User: What is the target, and where is the site?

Model: It is an arachnid CDGSH-type iron-binding zinc finger protein, possibly just one domain. The site is mostly loops, with neighbouring strands and a helix. All structures and outcomes here are computed, not measured.

User: The target sequence is MPGNQEIYLNYLPWATTAIAVGYAIYMTLKTSSEEKKNDKINTKIDLQNSKVVTTCDIEDVGTKSVYCRCWKSSTFPKCDGSHNKHNEETGDNVGPLIIQKK

The starting binder, a nanobody, is QVQLVESGGGLVQAGDSLRLSCAASGLTSDDYAMGWFRQAPGREREFVASIYWGTGTSYGTDSVKGRFAISRDNAKNTMYLQMNSLKPEDTAVYYCAAALGGYFDYDPDYWGQGTQVTVSS

Modelled complex:
Amino acid sequence: MPGNQEIYLNYLPWATTAIAVGYAIYMTLKTSSEEKKNDKINTKIDLQNSKVVTTCDIEDVGTKSVYCRCWKSSTFPKCDGSHNKHNEETGDNVGPLIIQKK
Amino acid sequence: QVQLVESGGGLVQAGDSLRLSCAASGLTSDDYAMGWFRQAPGREREFVASIYWGTGTSYGTDSVKGRFAISRDNAKNTMYLQMNSLKPEDTAVYYCAAALGGYFDYDPDYWGQGTQVTVSS
Repeated sequence: MPGNQEIYLNYLPWATTAIAVGYAIYMTLKTSSEEKKNDKINTKIDLQNSKVVTTCDIEDVGTKSVYCRCWKSSTFPKCDGSHNKHNEETGDNVGPLIIQKK
Repeated sequence: QVQLVESGGGLVQAGDSLRLSCAASGLTSDDYAMGWFRQAPGREREFVASIYWGTGTSYGTDSVKGRFAISRDNAKNTMYLQMNSLKPEDTAVYYCAAALGGYFDYDPDYWGQGTQVTVSS
């Protein structure tokens, strides 16, 4: 009998529940994955390099030099004050590295 | 020899505007920050605003955000503080200061003499 539609109506709550549970699991895993991607410290500097390494000669420091630790400076590796904006936006407490001659 | 000379202070009424200037000499690179501190009678000196000379990146303290704007003129080696919507609590001696590198904070390397700003109610 082509009246199997009534039998399908008995299974419909189970099918919709399975879809809802699957979607909830998918959304939970997707959200966790997106949060994990946001753990990057360096989001700006020389992203095409496999590793960002900077060498500074002690003789080039002079009396005082101030270096970025926020990874946001437009003059990296030198500090440009960008850590202030970073701290304001994120609640962080990042400051520069200061190297000076005694 | 680094010298910082402030100008533009004075007596104004609440709601008025003032523009402070600070002319700098003796700084030979652009790897430094300049900015303003202020000190009211009986209070500790406090940071107001700063600008990194190399890029023009600026930052201002919360109490003045939206009212004060810091800027620079590279050709004149001069920094400006535009102070709008002045309040009596803005009354203080305003000090121009400079720091080697991009970190302008509690103890800058060079100081001006200060200029008095008085805001009457």

How do they meet?

Model: Numbering runs sequentially along each chain, without an antibody scheme. The nanobody's three binding loops, CDR1 to CDR3, face a patch including target Lys64, Lys78, Cys79, Asp80, His83 and Asn84. Every change is in the nanobody and is judged against the parent sequence, the best so far.

User: Does Gly102Pro/Tyr103Asn strengthen or weaken the complex?

Model: It is predicted to weaken it greatly. In CDR3, Gly102 makes backbone hydrogen bonds with target Cys79 and Gly81, while Tyr103 lies against target His83, Pro96 and Ile98. The variant has no reliable placement. Proline lacks a backbone NH and may disrupt that pairing, though asparagine could share the blame.

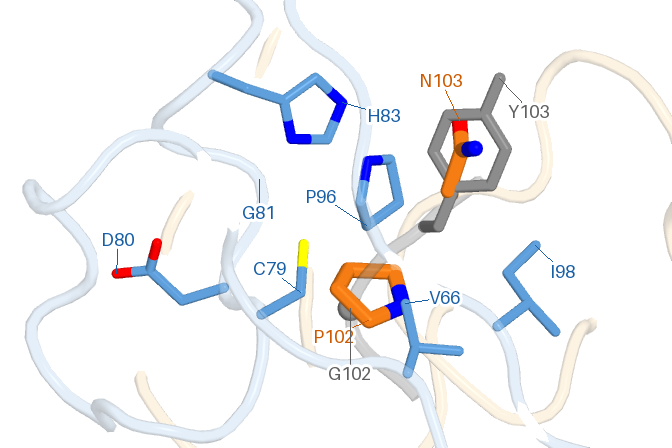
Gly102Pro/Tyr103Asn near target Cys79, Gly81 and His83, with old side chains gray, new ones orange and target residues blue. These views use one predicted model apiece and draw its polar contacts as dashes; the text follows the consensus of the predictions, so the two can differ.

User: True or false: Ser58Thr/Tyr103Glu would boost affinity.

Model: True, predicted affinity goes up, and this becomes the parent sequence. Position 58 in CDR2 makes no lasting contact either way. Glu103 gives up Ile98 on the target, keeps Pro96 and hydrogen-bonds to His83. A carboxylate suits a histidine donor, so that bond plausibly helps, although the changes are not separated.

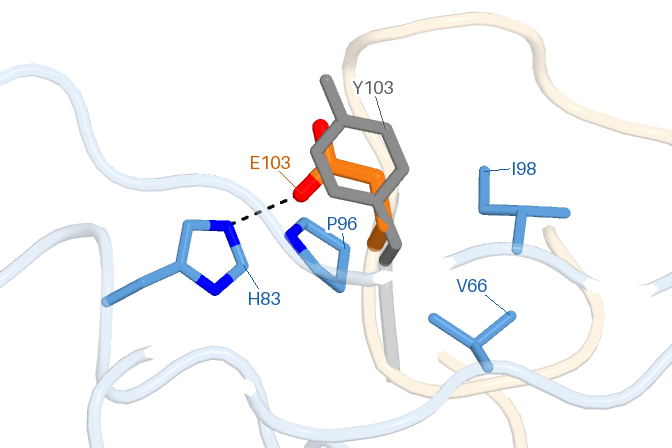
Tyr103Glu beside target His83, Pro96 and Ile98.

User: Would Gly101Pro/Tyr106Lys hurt how the binder sticks?

Model: Yes, it is predicted to hurt badly, leaving no dependable pose. In the parent's CDR3, Gly101 only grazes target Val66 and Cys79, and Tyr106 brushes target Ile98. Such light contacts explain little, but glycine may permit a loop shape that proline forbids.

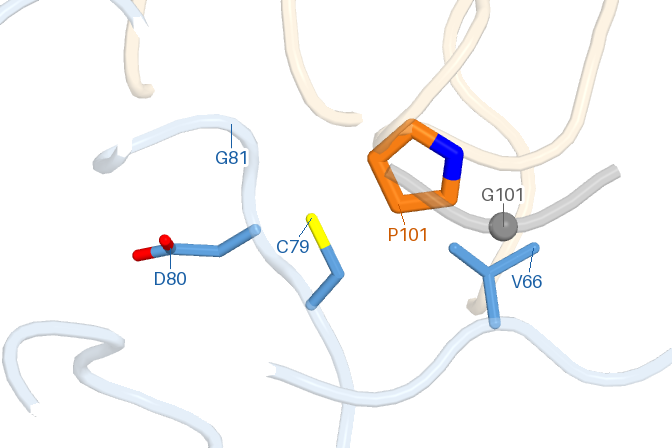
Gly101Pro near target Val66 and Cys79.

User: Does Tyr59Ala/Gly102Ala make the complex stronger or weaker?

Model: Much weaker, in the prediction. Shortening Tyr59 in CDR2 removes its contact with target Asn84. Ala102 rests against target Cys79 and Asp80 but loses glycine's backbone bond to Cys79. Either loss could matter.

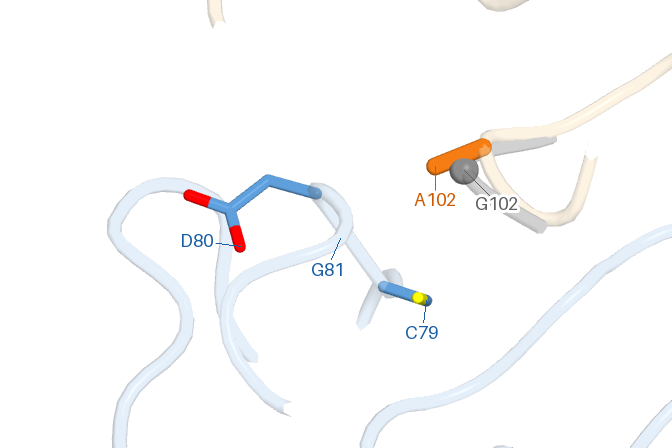
Gly102Ala beside target Cys79, Asp80 and Gly81.

User: True or false: Leu100Val/Asp105Glu would raise affinity.

Model: True, computed affinity rises, and both CDR3 changes join the parent sequence. Val100 sits against target Lys64, as leucine does. Glu105 just reaches target Asn84, where aspartate has no stable contact, and binder Glu103 now also nestles against target His83. The loop may be seating better, but neither change can take sole credit.

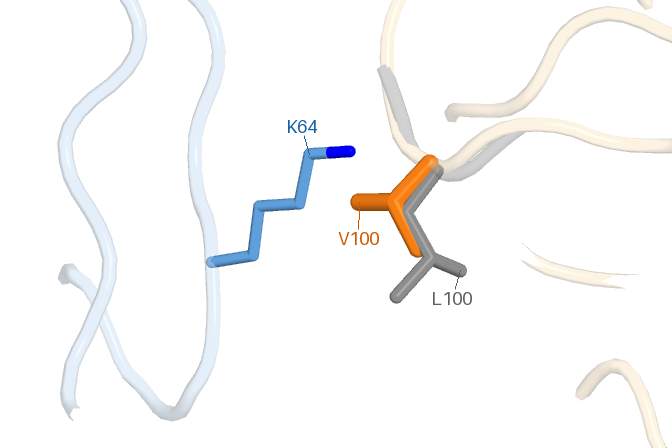
Leu100Val next to target Lys64.

User: Would Tyr52Trp/Asp109Glu harm binding?

Model: Yes, predicted binding suffers heavily. Trp52 in CDR2 still meets target Asp80, and Glu109 in CDR3 keeps the salt bridge to target Lys64. Binder Tyr59 even gains target Glu88. However, binder Asp31 loses its salt bridge to target Lys78, and binder Val100 leaves Lys64. The larger side chains may shift the whole fit.

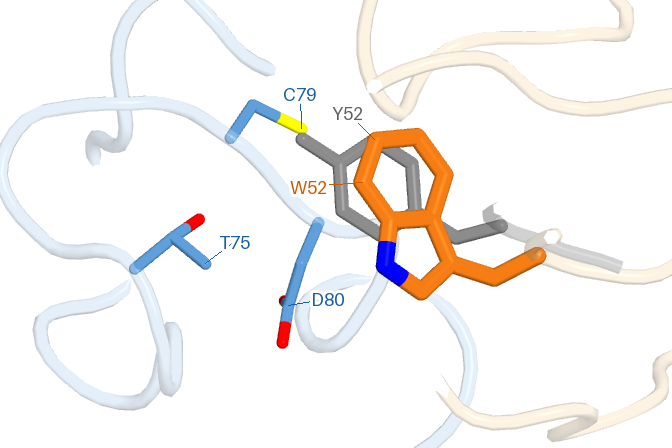
Tyr52Trp near target Thr75, Cys79 and Asp80.

User: Does Asp31Trp/Gly101Leu strengthen or weaken the complex?

Model: It weakens the modelled complex sharply, and no convincing pose emerges. Tryptophan cannot replace the charge that pairs Asp31, in CDR1, with target Lys78. Leucine may also crowd the spot where Gly101 skims target Val66 and Cys79.

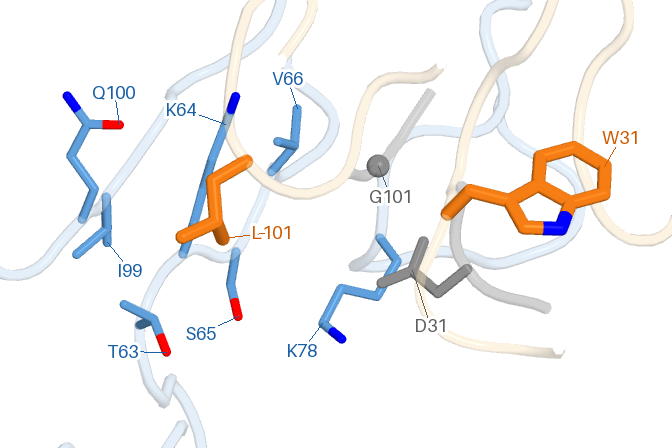
Asp31Trp/Gly101Leu laid onto the parent's pose, near target Lys64, Val66 and Lys78.

User: True or false: Asp31Ser/Tyr52Val would boost affinity.

Model: False; predicted affinity drops steeply, and the binder's position becomes uncertain. Serine removes the charge facing target Lys78, and valine removes the ring lying against target Asp80. That probably loosens neighbouring holds on one target loop.

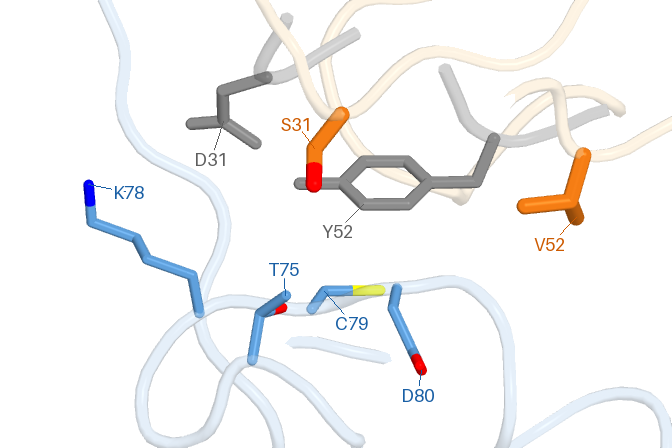
Asp31Ser/Tyr52Val near target Lys78 and Asp80.

User: Would Tyr59Phe/Gly102Ala hurt the binder's grip?

Model: Yes, it is expected to hurt. Phe59 keeps target Asn84 and adds Glu88. Ala102 again trades the backbone bond for contact with target Cys79 and Asp80, and binder Glu103 fits less closely against target His83. The milder decline than with Tyr59Ala/Gly102Ala suggests the ring helps, though the parent sequences differ.

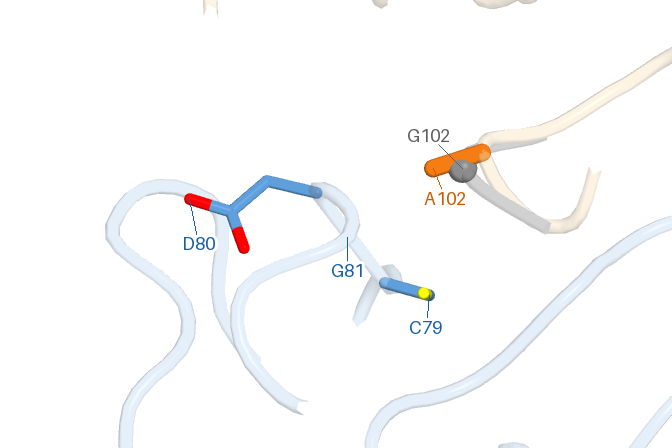
Gly102Ala against target Cys79 and Asp80.

User: Does Tyr59Ser/Val100Tyr tighten or loosen the complex?

Model: It is predicted to loosen it. Ser59 still touches target Asn84, and Tyr100 still touches target Lys64. With the same partners retained, the contacts leave the decline unexplained.

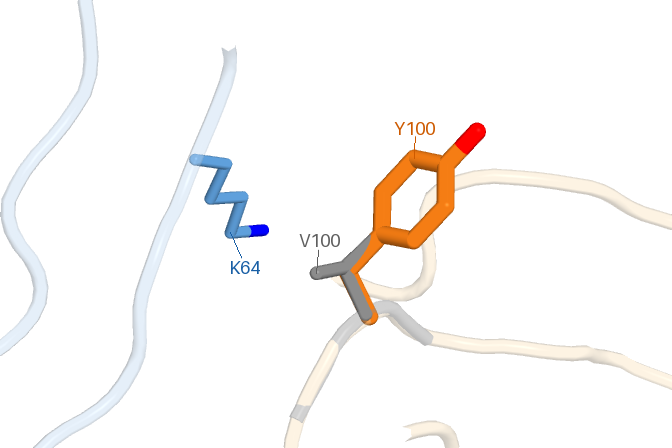
Val100Tyr beside target Lys64.

User: True or false: Tyr52Trp/Glu103Gln would improve affinity.

Model: False; computed affinity falls a long way, with no trustworthy pose. Glutamine keeps glutamate's shape but removes its charge beside target His83, while tryptophan adds bulk at target Asp80. Since Tyr52Trp also appears in another poor variant, this does not prove the charge essential.

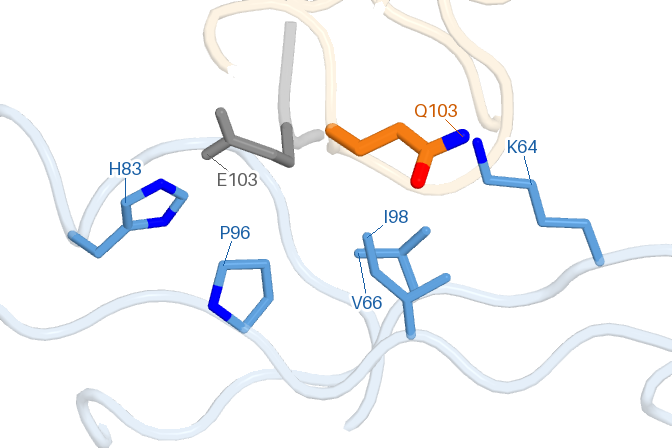
Glu103Gln laid onto the parent's pose, near target His83 and Pro96.

User: Would Glu105Asp/Tyr106Asp hurt binding?

Model: Yes, the prediction is weaker. Asp105 brushes target Asn84 just as glutamate does. But Tyr106, which in this parent leans on target Ile98, becomes an aspartate with no lasting contact, and binder Glu103 loses its snug fit against target His83. A short charged group is probably poor cover for isoleucine.

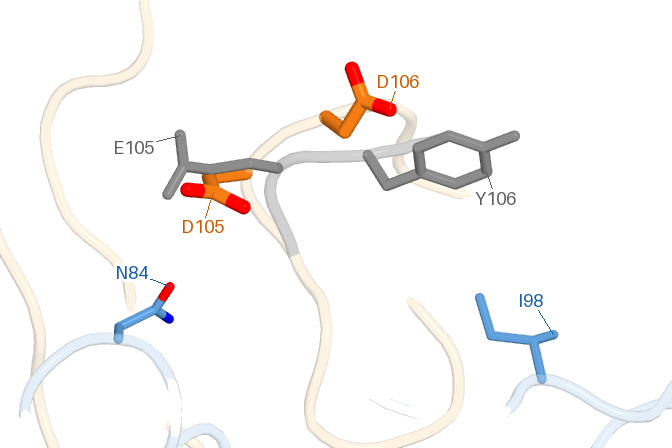
Glu105Asp/Tyr106Asp near target Asn84 and Ile98.

User: Does Tyr59Ser/Tyr106Met strengthen or weaken the complex?

Model: It weakens it, by prediction. Ser59 keeps target Asn84, but Met106, although hydrophobic, does not hold target Ile98. Binder Asp107 picks up that contact and a salt bridge to target Lys64, apparently too little to offset losing both rings.

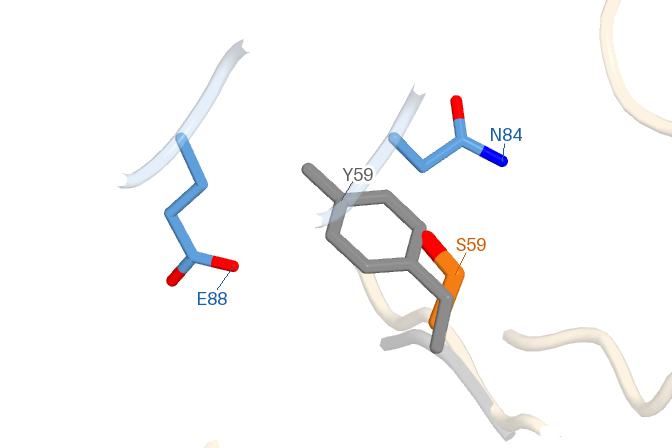
Tyr59Ser near target Asn84 and Glu88.

User: True or false: Thr55Gly/Val100Asp would boost affinity.

Model: False; expected affinity drops markedly. Gly55 in CDR2 loses threonine's faint contacts with target Ser74, Thr75 and Asp80. Asp100 only grazes target Lys64 and Val66, forming no salt bridge, and binder Glu103 sits less snugly on target His83. Position 100 may suit lysine's hydrocarbon stem more than its charged tip.

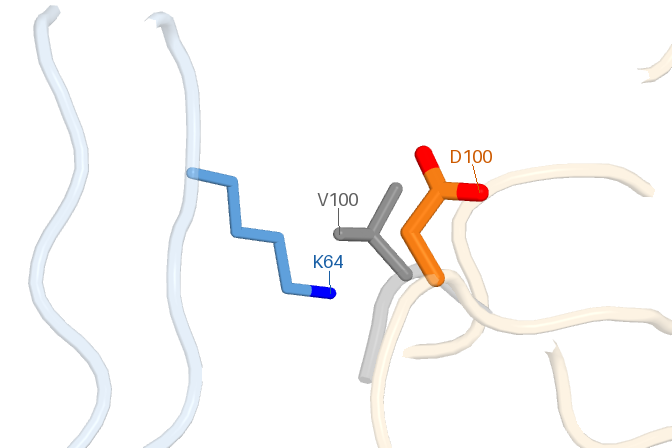
Val100Asp near target Lys64.

User: Would Tyr52Trp/Tyr59Asp hurt how the binder sticks?

Model: Yes, severely in the prediction, which finds no settled pose. Both CDR2 tyrosines, normally against target Asp80 and Asn84, are replaced. Tryptophan may fit poorly, and Asp59 could be repelled by nearby target Glu88.

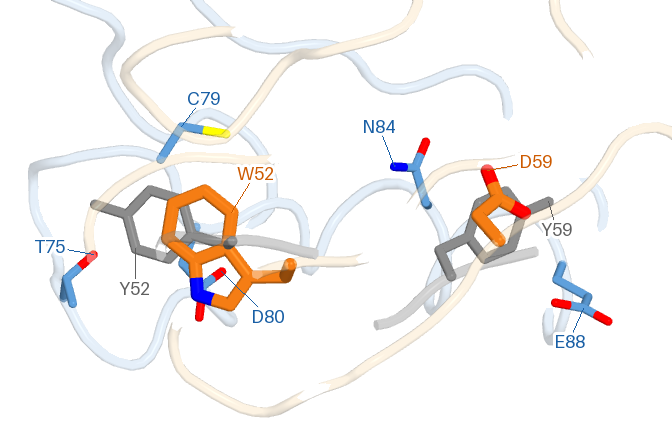
Tyr52Trp/Tyr59Asp near target Asp80, Asn84 and Glu88.

User: Does Val100Tyr/Glu103Leu make the complex stronger or weaker?

Model: Far weaker, as modelled, with no credible placement. Tyrosine adds bulk by target Lys64, and leucine's side chain cannot hydrogen-bond to target His83. Val100Tyr retains a pose when paired with Tyr59Ser, which casts suspicion on Leu103 without isolating it.

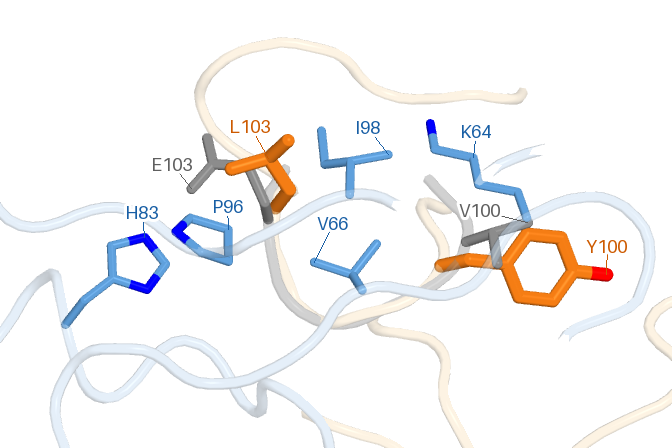
Val100Tyr/Glu103Leu near target Lys64, His83 and Pro96.

User: True or false: Gly102Pro/Tyr106Glu would raise affinity.

Model: False; predicted affinity plunges, and the pose is unresolved. Proline probably disturbs the backbone bond to target Cys79, while glutamate puts a charge where the ring covers hydrophobic target Ile98.

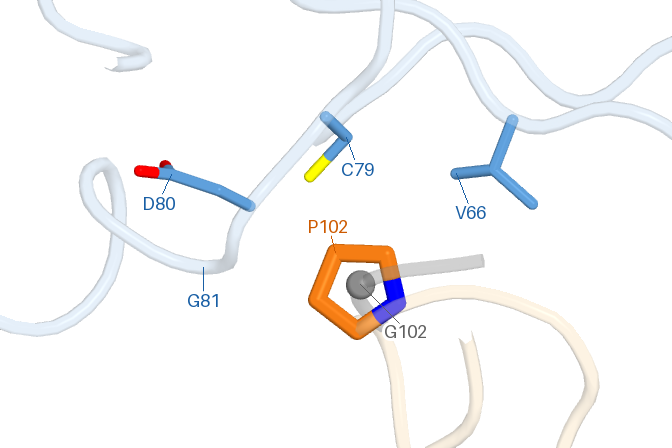
Gly102Pro beside target Cys79, Asp80 and Gly81.

User: Would Asp31Ser/Tyr52Asn harm binding?

Model: Yes, it is predicted to do considerable harm. Ser31 loses the salt bridge to target Lys78 and finds no replacement. Asn52 still meets target Asp80, but with a smaller surface. The missing charge pair is a plausible cause, though not a separated one.

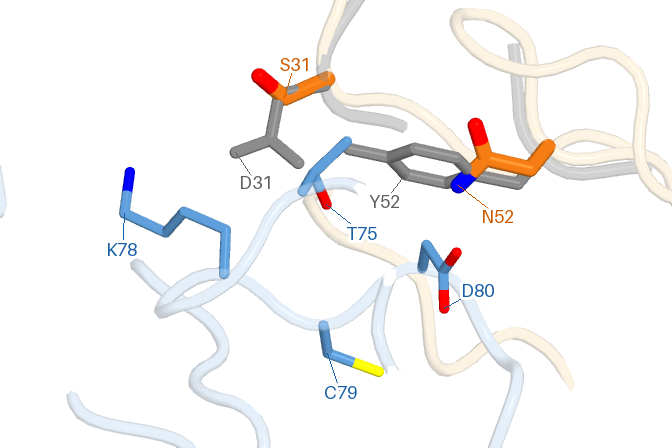
Asp31Ser/Tyr52Asn near target Lys78 and Asp80.

User: Which design comes out best overall?

Model: The one carrying Ser58Thr/Leu100Val/Tyr103Glu/Asp105Glu. It is predicted to bind far better than the start, with moderate confidence in its interface.

Its sequence is QVQLVESGGGLVQAGDSLRLSCAASGLTSDDYAMGWFRQAPGREREFVASIYWGTGTTYGTDSVKGRFAISRDNAKNTMYLQMNSLKPEDTAVYYCAAAVGGEFEYDPDYWGQGTQVTVSS

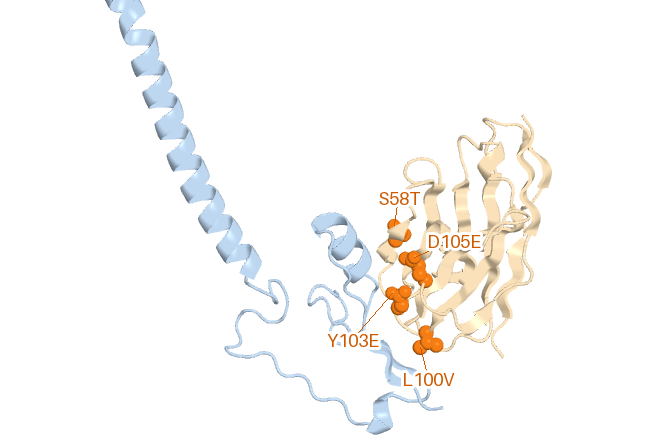
The final complex, with the target pale blue, the binder pale orange and side chains that differ from the start as orange spheres.

User: What does this target want from a binder?

Model: The predictions favor acidic residues facing its lysines: binder Asp31 at target Lys78, and binder Asp109 at target Lys64. In the framework, binder Lys65 pairs with target Glu88, despite binder Asp62's like charge nearby. In CDR3, they favor compact, hydrophobic Val100 against target Lys64, glycines at 101 and 102 with the latter's backbone bonded to target Cys79, and Glu103 hydrogen-bonded to target His83 beside Pro96. Binder tyrosines at 52, 59 and 106 cover target Asp80, Asn84 and Ile98.

They disfavor replacing either glycine, removing the charge at 31, swapping out those tyrosines, even for other aromatics, and putting tyrosine or aspartate at 100. Because the changes come in pairs, each single-position preference remains an inference.